Designing an antibody Fv against an archaeal ATP-cone domain

The target was an archaeal ATP-cone domain-containing protein, or possibly one domain of it. Its site was mostly helical, with short loops and a mixture of hydrophobic and charged side chains.

Target sequence: MATNVVKKSGEKEPFEHKKIVDSILTTGAPPDVAAQIADEVEEAVEEEVSTEQIRNMVLQKLGNIKQEWVDSWKEYEKTKGEE

Starting Fv: VH: DVQLQESGPSLVKPSQTLSLTCSVTGDSVSSGVWSWIRKFPGNRLEYMGYVLNEGNTYYNPSLKSRISITRDTSKNQYYLDLNSVTTEDTATYYCANSHLEYWGQGTLVTVSA VL: DIVLTQSPATLSVTPGNSVSLSCRASQSILRFLHWYQQKSHESPRLLIKAASTLLSGIPSRFSGSGSGTDFTLSINSVETEDFGMYFCQQYIEMPLTFGGGTKLEIK

Predicted structure:
């Protein structure tokens, strides 16, 4: 499955499951939760997806389990100044 | 096929550091989470921690500052260091991948004077 | 830490009969539970992920059910190779924790 991620700049890059997993792990979520969410996101996207769409999908799935992981993700975004 | 194999000493004296190596084939330790688990006499399993990269590790609070998990991507290996061991650390030690689907065969480490 | 309590501690069964193994969590873990089999002198083998998803290569006589705090591993028509230890493991929060195990042995 060759899915491309469209960044805010319009630039395209390949979908990378591991980037999603790594990002989720920074919230304190366990490895299997991170992998499960990344799998679900990968299955839900088809040809092209924006970074914002990926972010929203991940946050929705994290929030369905534990809101504190969503809060942690958003705190990380504040310190980095981007998503 | 992903394969993991533990290696290291089978006997360690109290107060020493227990050092184990996990050799991985069929996948790269530079990607994903790589875990250590131990099984005590009496069949109690304890998740010890993982390494993702040098700045991203998790350690079970029960082990506090005694544990260190590191990796060497050039050798495709990752390591467990457990400091200041006591007889309570006698266990079979396993390495495992991120989903705990592929486990090494386990290595028994006895801590004895 | 989330405590997983498995019962019974030992289950004796005649091959051909069916059994159910219980795992109870100290708080809701939704469906974030794995089941493992471990035979003597072997490493744990993952059987069921996410409470009910059977891994490839695992016989269909194994099944899992439950959500929240109460989970069941069922083995229909137990075969001689099924004897050994069974562990549940939660993955909803760190540290990952395991149940104390159920020993399935021949009656």
């Amino acid at each position: 499955m060759a899915t491309n991620v469209v960044k805010k700049s319009g630039e395209k890059e390949p979908f990378e499951h591991k980037k999603i997993v790594d990002s989720i792990l920074t919230t304190g979520a366990p490895p299997d939760v991170a992998a499960q969410i990344a799998d679900e996101v990968e299955e839900a996207v088809e040809e092209e997806v924006s970074t914002e769409q990926i972010r929203n999908m991940v946050l929705q799935k994290l929030g369905n389990i534990k809101q504190e992981w969503v809060d942690s993700w958003k705190e990380y975004e504040k310190t980095k100044g981007e998503e | 096929d992903v394969q993991l194999q533990e290696s290291g000493p089978s006997l360690v004296k109290p107060s020493q550091t227990l050092s184990l190596t996990c050799s991985v084939t069929g996948d790269s330790v530079s990607s994903g989470v790589w875990s250590w688990i131990r099984k005590f006499p009496g069949n109690r399993l304890e998740y010890m921690g993982y390494v993702l990269n040098e700045g991203n590790t998790y350690y079970n609070p029960s082990l506090k500052s005694r544990i260190s998990i590191t990796r060497d991507t050039s050798k495709n290996q990752y390591y467990l260091d457990l400091n200041s061991v006591t007889t309570e650390d006698t266990a079979t030690y396993y390495c495992a991948n991120s989903h705990l689907e592929y486990w090494g065969q386990g290595t028994l480490v006895t801590v004895s004077a | 830490d989330i405590v997983l309590t498995q019962s019974p501690a030992t289950l004796s069964v005649t091959p051909g009969n069916s059994v159910s193994l219980s795992c109870r969590a100290s708080q809701s873990i939704l469906r974030f539970l794995h089941w493992y089999q471990q035979k003597s002198h072997e490493s744990p083998r993952l059987l069921i992920k996410a409470a009910s998803t059977l891994l490839s290569g695992i016989p269909s006589r194994f099944s899992g059910s439950g959500s929240g705090t109460d989970f069941t591993l069922s083995i229909n028509s137990v075969e001689t190779e099924d004897f050994g230890m069974y562990f549940c493991q939660q993955y909803i929060e760190m540290p990952l924790t395991f149940g104390g195990g159920t020993k399935l042995e021949i009656k």

Nothing was measured in a laboratory: every structure and outcome here was computed. The prefixes H: and L: mark the antibody's heavy and light chains, and unprefixed residues belong to the target. Numbering is sequential along each chain and follows no antibody scheme. Each round modified the best design so far, called the incumbent.

In the starting model, H:V33, H:Y50 and L:M94 lay against P31, while L:L30, L:F32 and L:I92 gathered around I65. H:H99 and L:H34 hydrogen-bonded to D32, L:Y91 hydrogen-bonded to Q36, and L:E93 formed a salt bridge with K66.

1. Relative to the starting design, H:V33A + H:E101Q + L:I92V weakened the predicted association. The shorter side chains at H:33 in CDR-H1 and L:92 in CDR-L3 gave up close packing on P31 and I65, respectively, and H:H99 lost its bond to D32. Position H:101 made no steady contact either way.

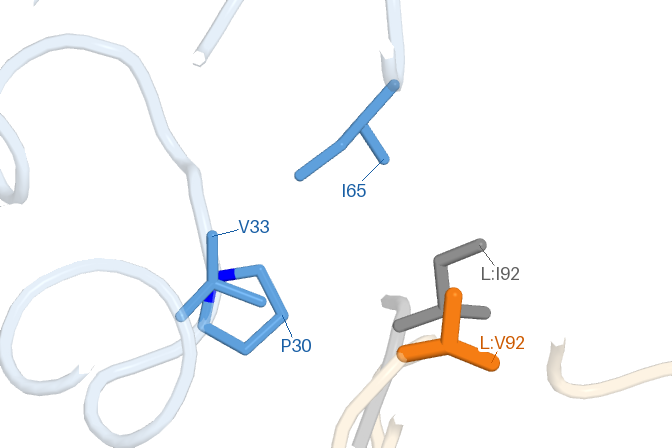
L:I92V near P30, V33 and I65, with the old side chain gray, the new one orange and target residues blue. These views use one predicted model apiece and draw its polar contacts as dashes; the text goes by what most predictions agree on, which may be fewer bonds.

2. The L:L30F + L:F32R + L:I92Y variant was predicted to associate less readily than the incumbent. All three original residues had packed against I65, and bulk or charge may have suited that hydrophobic patch poorly. The variant had no reliable pose to confirm this.

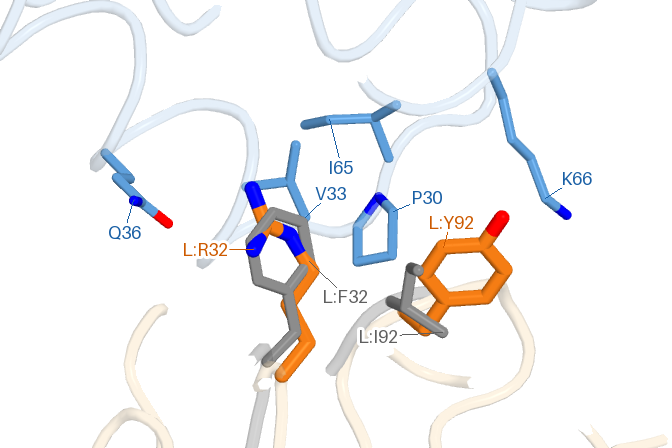
L:I92Y and L:F32R with V33, I65 and K66.

3. The H:N56R + H:E101Q + L:F32L + L:I92V variant was a stronger predicted binder and became the incumbent. Leucine in CDR-L1 kept the packing on I65 but released V33, while H:R56 and L:V92 only grazed the target. H:H99 lost its bond to D32, but H:N53 gained one to D22, H:S31 met K18 and H:L52 met L25. Two of these replacements had also appeared in round 1, so their worth may have depended on their company.

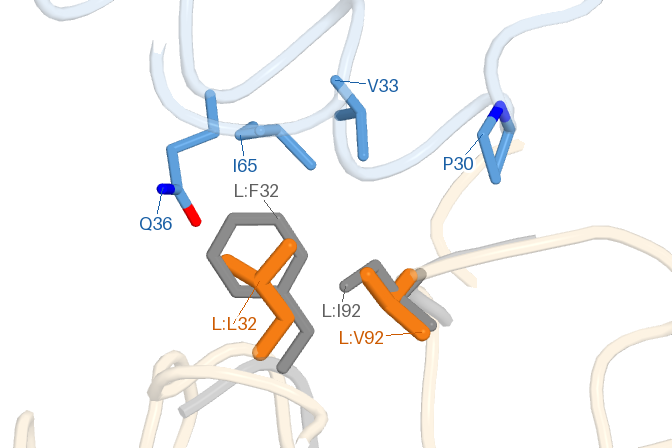
L:I92V and L:F32L beside V33, Q36 and I65.

4. H:L52P + H:S98G yielded a tighter predicted binder, and both were carried forward. Proline in CDR-H2 touched L25 more lightly than leucine had, but H:Y50 now packed there and H:N53 settled against D22. Proline restricts the backbone and may have positioned these neighbors. Position H:98 in CDR-H3 remained in light contact with P31 and D32, and L:Y91 lost its bond to Q36.

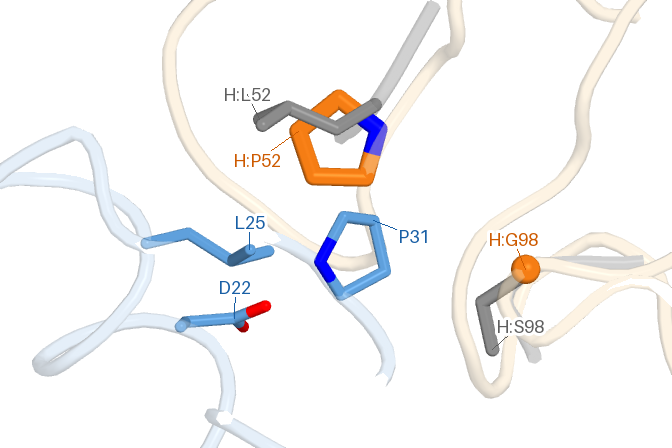
H:S98G and H:L52P with D22, L25 and P31.

5. Predicted binding was essentially unchanged in the H:E54N + H:G98S variant, so the incumbent stayed. Asparagine removed a negative charge close to D22 but also lost a backbone hydrogen bond to it, effects that may have canceled. Serine touched the target as lightly as glycine, and L:Y91 regained its bond to Q36.

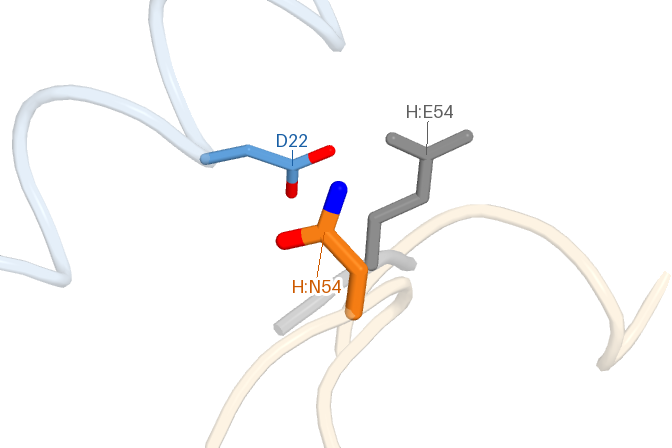
H:E54N next to D22.

6. With H:Y50I + H:N53A, predicted affinity fell sharply. Isoleucine still reached P31 but no longer L25, and alanine had no amide to hydrogen-bond to D22. New contacts elsewhere, including a salt bridge from H:D27 to K18, apparently did not compensate.

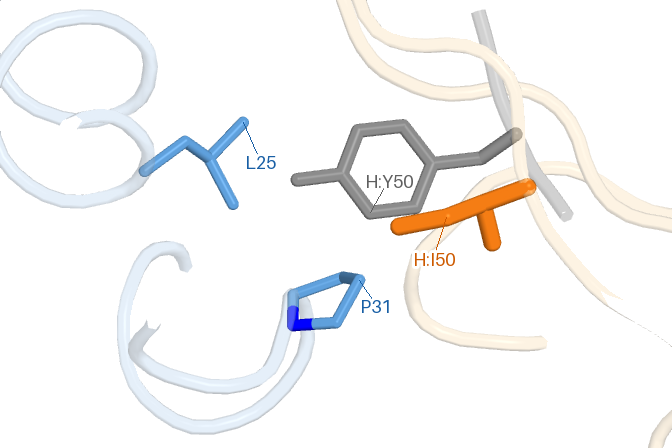
H:Y50I with L25 and P31.

7. H:N53F + H:G98R + L:Y91E greatly weakened the predicted association. No dependable pose emerged. Phenylalanine could not have kept the side-chain bond to D22, and glutamate would have put a negative charge where tyrosine had rested on the acidic D32.

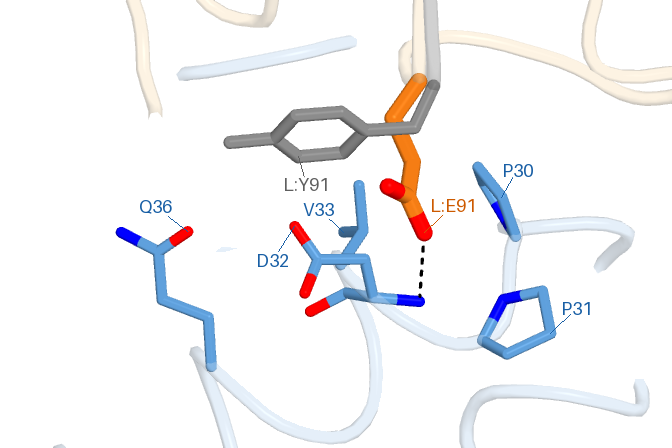
L:Y91E among P31, D32, V33 and Q36.

8. The H:V33A + H:P52L + L:V92G + L:E93Q variant was expected to associate less readily than the incumbent. Alanine still packed on P31, and leucine took L25 back from H:Y50. Glycine lost a slight touch on I65, and neutral glutamine gave up the salt bridge to K66. These losses may have outweighed new CDR-H1 bonds to K18 and D22.

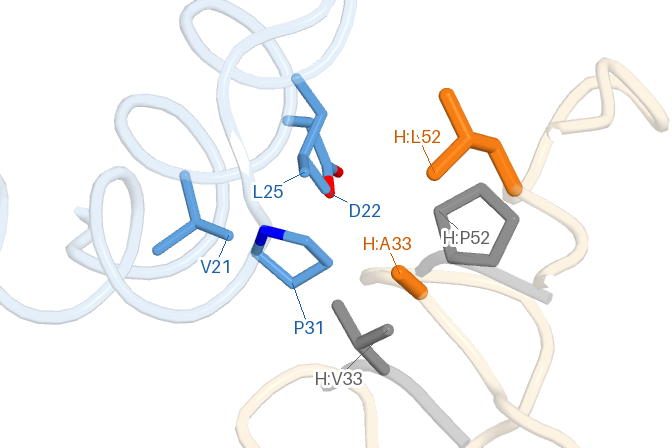
H:V33A and H:P52L near D22, L25 and P31.

9. The H:V33I + H:N53A + L:L30W + L:Y91M variant was a much weaker predicted binder. It removed the amide facing D22 and the ring on D32, and enlarged the residues against P31 and I65. With the pose uncertain, the cause remained open.

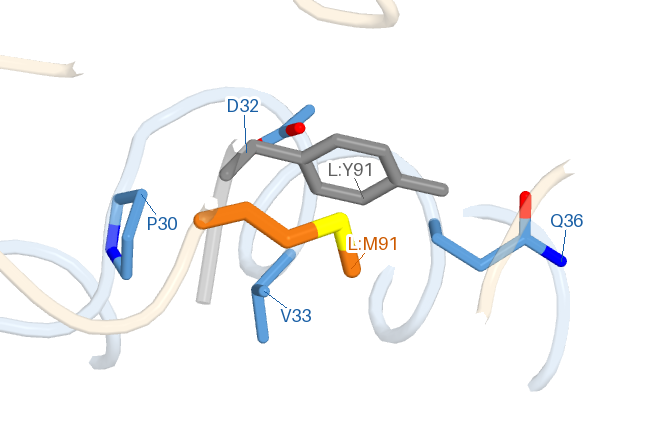
L:Y91M with D32, V33 and Q36.

10. H:V33A + H:G98S + H:H99G yielded a tighter predicted binder, the new incumbent. Alanine packed on L25, whereas valine had packed on P31. Glycine gave up the histidine's packing on D32, and H:S98 formed a backbone-to-backbone hydrogen bond with that residue. CDR-H1 engaged K18 through H:D27 and H:S31, and D22 through the H:G32 backbone. H:V33A and H:G98S had each appeared before without a net gain, so perhaps the combination with glycine at H:99 let the heavy chain sit closer.

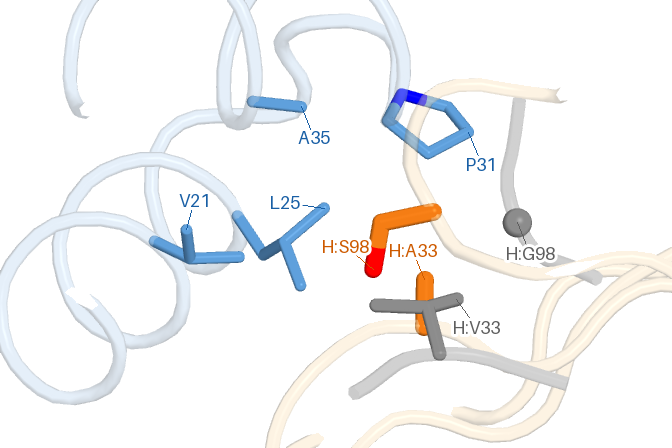
H:V33A and H:G98S with V21, L25, P31 and A35.

11. Predicted binding was severely impaired in the H:N53L + L:L32F + L:V92Y + L:E93Q variant. Leucine packed on D22 but could not hydrogen-bond to it. Tyrosine leaned on K66, whose salt bridge was gone. Phenylalanine kept the contact with I65, but L:L30 lost it.

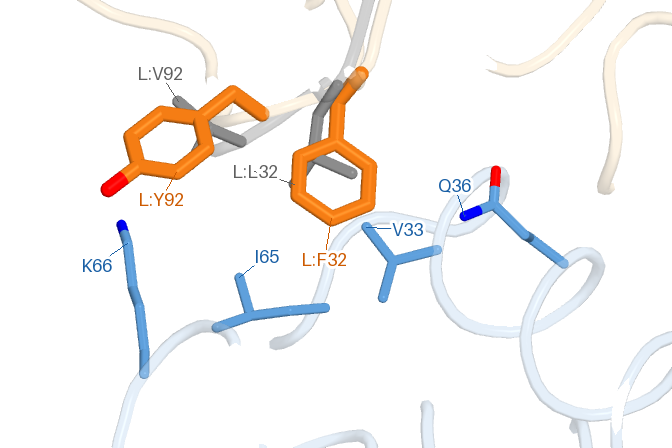
L:V92Y and L:L32F near V33, I65 and K66.

12. With H:E54D + L:E93I, predicted affinity decreased. In the incumbent, H:E54 hydrogen-bonded to Y76, whereas the shorter aspartate only brushed T26. Isoleucine offered no charge to pair with K66, so each replacement cost a polar interaction.

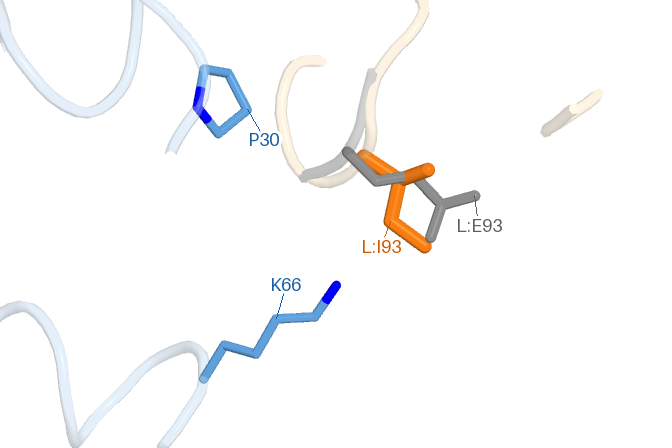
L:E93I beside P30 and K66.

13. H:A33T + H:S98W + L:V92T greatly weakened the predicted association. Tryptophan may have been too large for a position whose backbone lay against D32, and threonine added a polar group beside L25. The pose was too uncertain to test either idea.

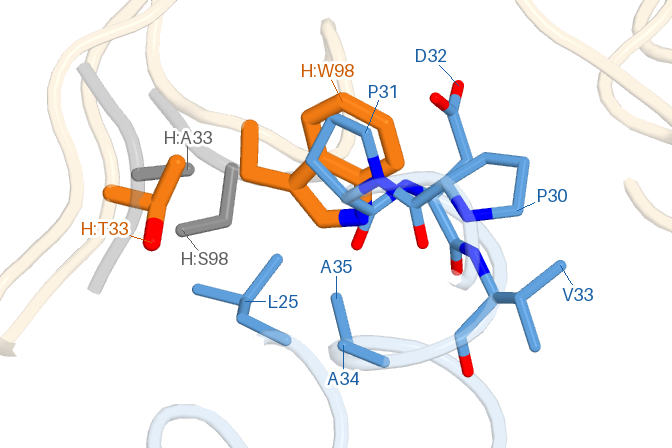
H:S98W and H:A33T near L25, P31 and D32, with the variant laid onto the earlier design's pose.

14. The L:L32W + L:Y91W variant was predicted to associate far less readily than the incumbent. The tryptophans packed on the same residues as their predecessors, I65 for L:32 and D32, V33 and Q36 for L:91, but the tyrosine's hydrogen bond to Q36 was lost. L:K49 bonded to Q36 instead. L:L30 and L:H34 lost packing and H:E54 released Y76, suggesting that the large rings displaced other contacts.

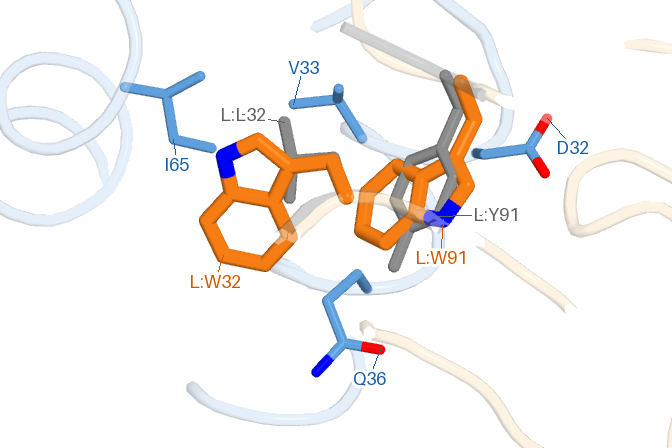
L:Y91W and L:L32W with D32, V33, Q36 and I65.

15. The H:G32Y + H:A33F + H:G99R variant was a much weaker predicted binder. Tyrosine reached H17 and V21, phenylalanine covered V21, L25 and P31, and arginine paired with D39. However, the backbone bond to D22, the CDR-H1 contacts with K18 and the packing of H:Y50 on L25 all vanished. The added bulk probably disturbed a close fit.

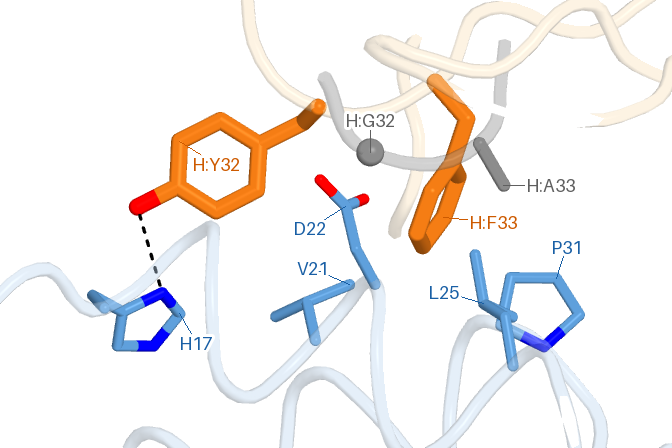
H:G32Y and H:A33F with H17, V21, D22 and L25.

16. H:Y50D + H:E54L + H:G99L yielded a far looser predicted binder. There was no trustworthy pose, but aspartate was a poor chemical match for L25 and P31, leucine at H:54 could not keep the bond to Y76, and leucine at H:99 added bulk near D32 and A35.

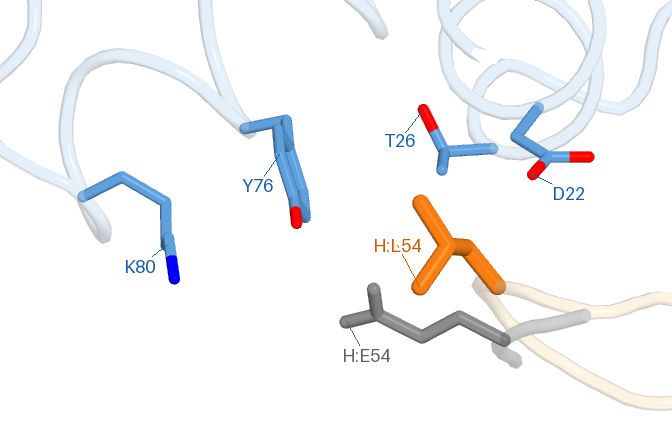
H:E54L near D22, T26, Y76 and K80.

17. Predicted binding was heavily impaired in the H:N53L + H:E54G + L:L32F variant. CDR-H2 lost its hydrogen bonds to both D22 and Y76. Phenylalanine packed on I65 as leucine had, and L:H34 no longer packed on D32.

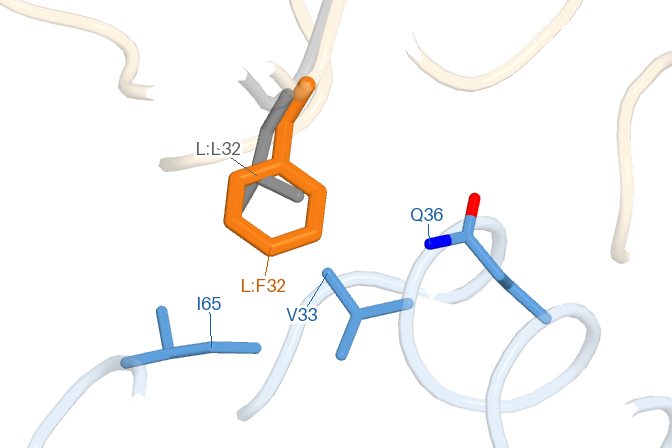
L:L32F with V33, Q36 and I65.

18. With H:A33V + H:Q101D + L:L32F + L:E93Q, predicted affinity dropped steeply. Valine returned from L25 to P31, and CDR-H1 lost the contacts with K18 and D22 gained in round 10. The K66 salt bridge also disappeared. Phenylalanine stayed on I65, and H:101 still made no steady contact.

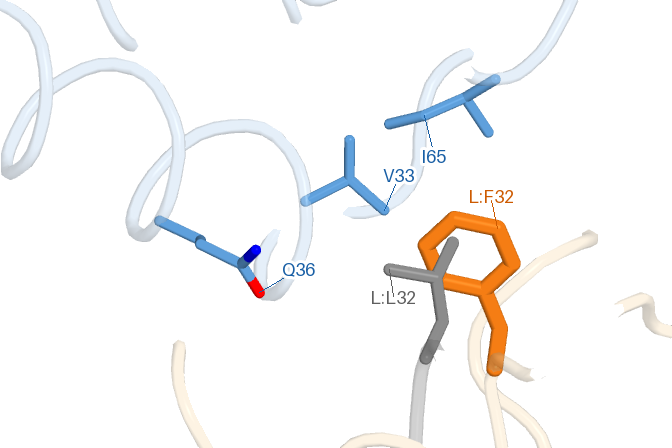
L:L32F beside V33, Q36 and I65.

The best design was the round 10 variant, which had a confidently modeled interface and was predicted to bind far better than the start. It carried H:V33A + H:L52P + H:N56R + H:H99G + H:E101Q + L:F32L + L:I92V.

Its sequence: VH: DVQLQESGPSLVKPSQTLSLTCSVTGDSVSSGAWSWIRKFPGNRLEYMGYVPNEGRTYYNPSLKSRISITRDTSKNQYYLDLNSVTTEDTATYYCANSGLQYWGQGTLVTVSA VL: DIVLTQSPATLSVTPGNSVSLSCRASQSILRLLHWYQQKSHESPRLLIKAASTLLSGIPSRFSGSGSGTDFTLSINSVETEDFGMYFCQQYVEMPLTFGGGTKLEIK

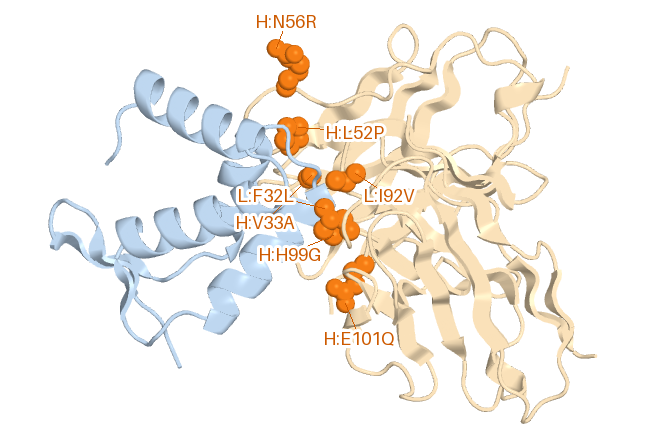
The whole final complex, with the target pale blue, the binder pale orange and side chains that differ from the start as orange spheres.

Because replacements always came in groups, the preferences of single positions remained inferences. The predictions favored polar partners for the target's charged residues: asparagine at H:53 for D22, glutamate at L:93 for K66, and the unvaried H:D27 for K18, L:K49 for D39, and L:H34 and L:Q89 for D32. Every variant that replaced H:N53 or L:E93 fared worse. H:E54 bonded to Y76, although asparagine there had been tolerated in an earlier design.

For packing, they favored tyrosine at H:50 across L25 and P31, tyrosine at L:91 against D32, V33 and Q36, and leucines at L:30 and L:32 on I65, with the unvaried L:M94 on P30 and P31. Small residues at H:32, H:33, H:98 and H:99 appeared to let the backbone approach D22 and D32. The predictions argued against bulky side chains at those four positions, large rings around I65, and trading the hydrogen bond to D22 or the salt bridge to K66 for hydrophobic contact.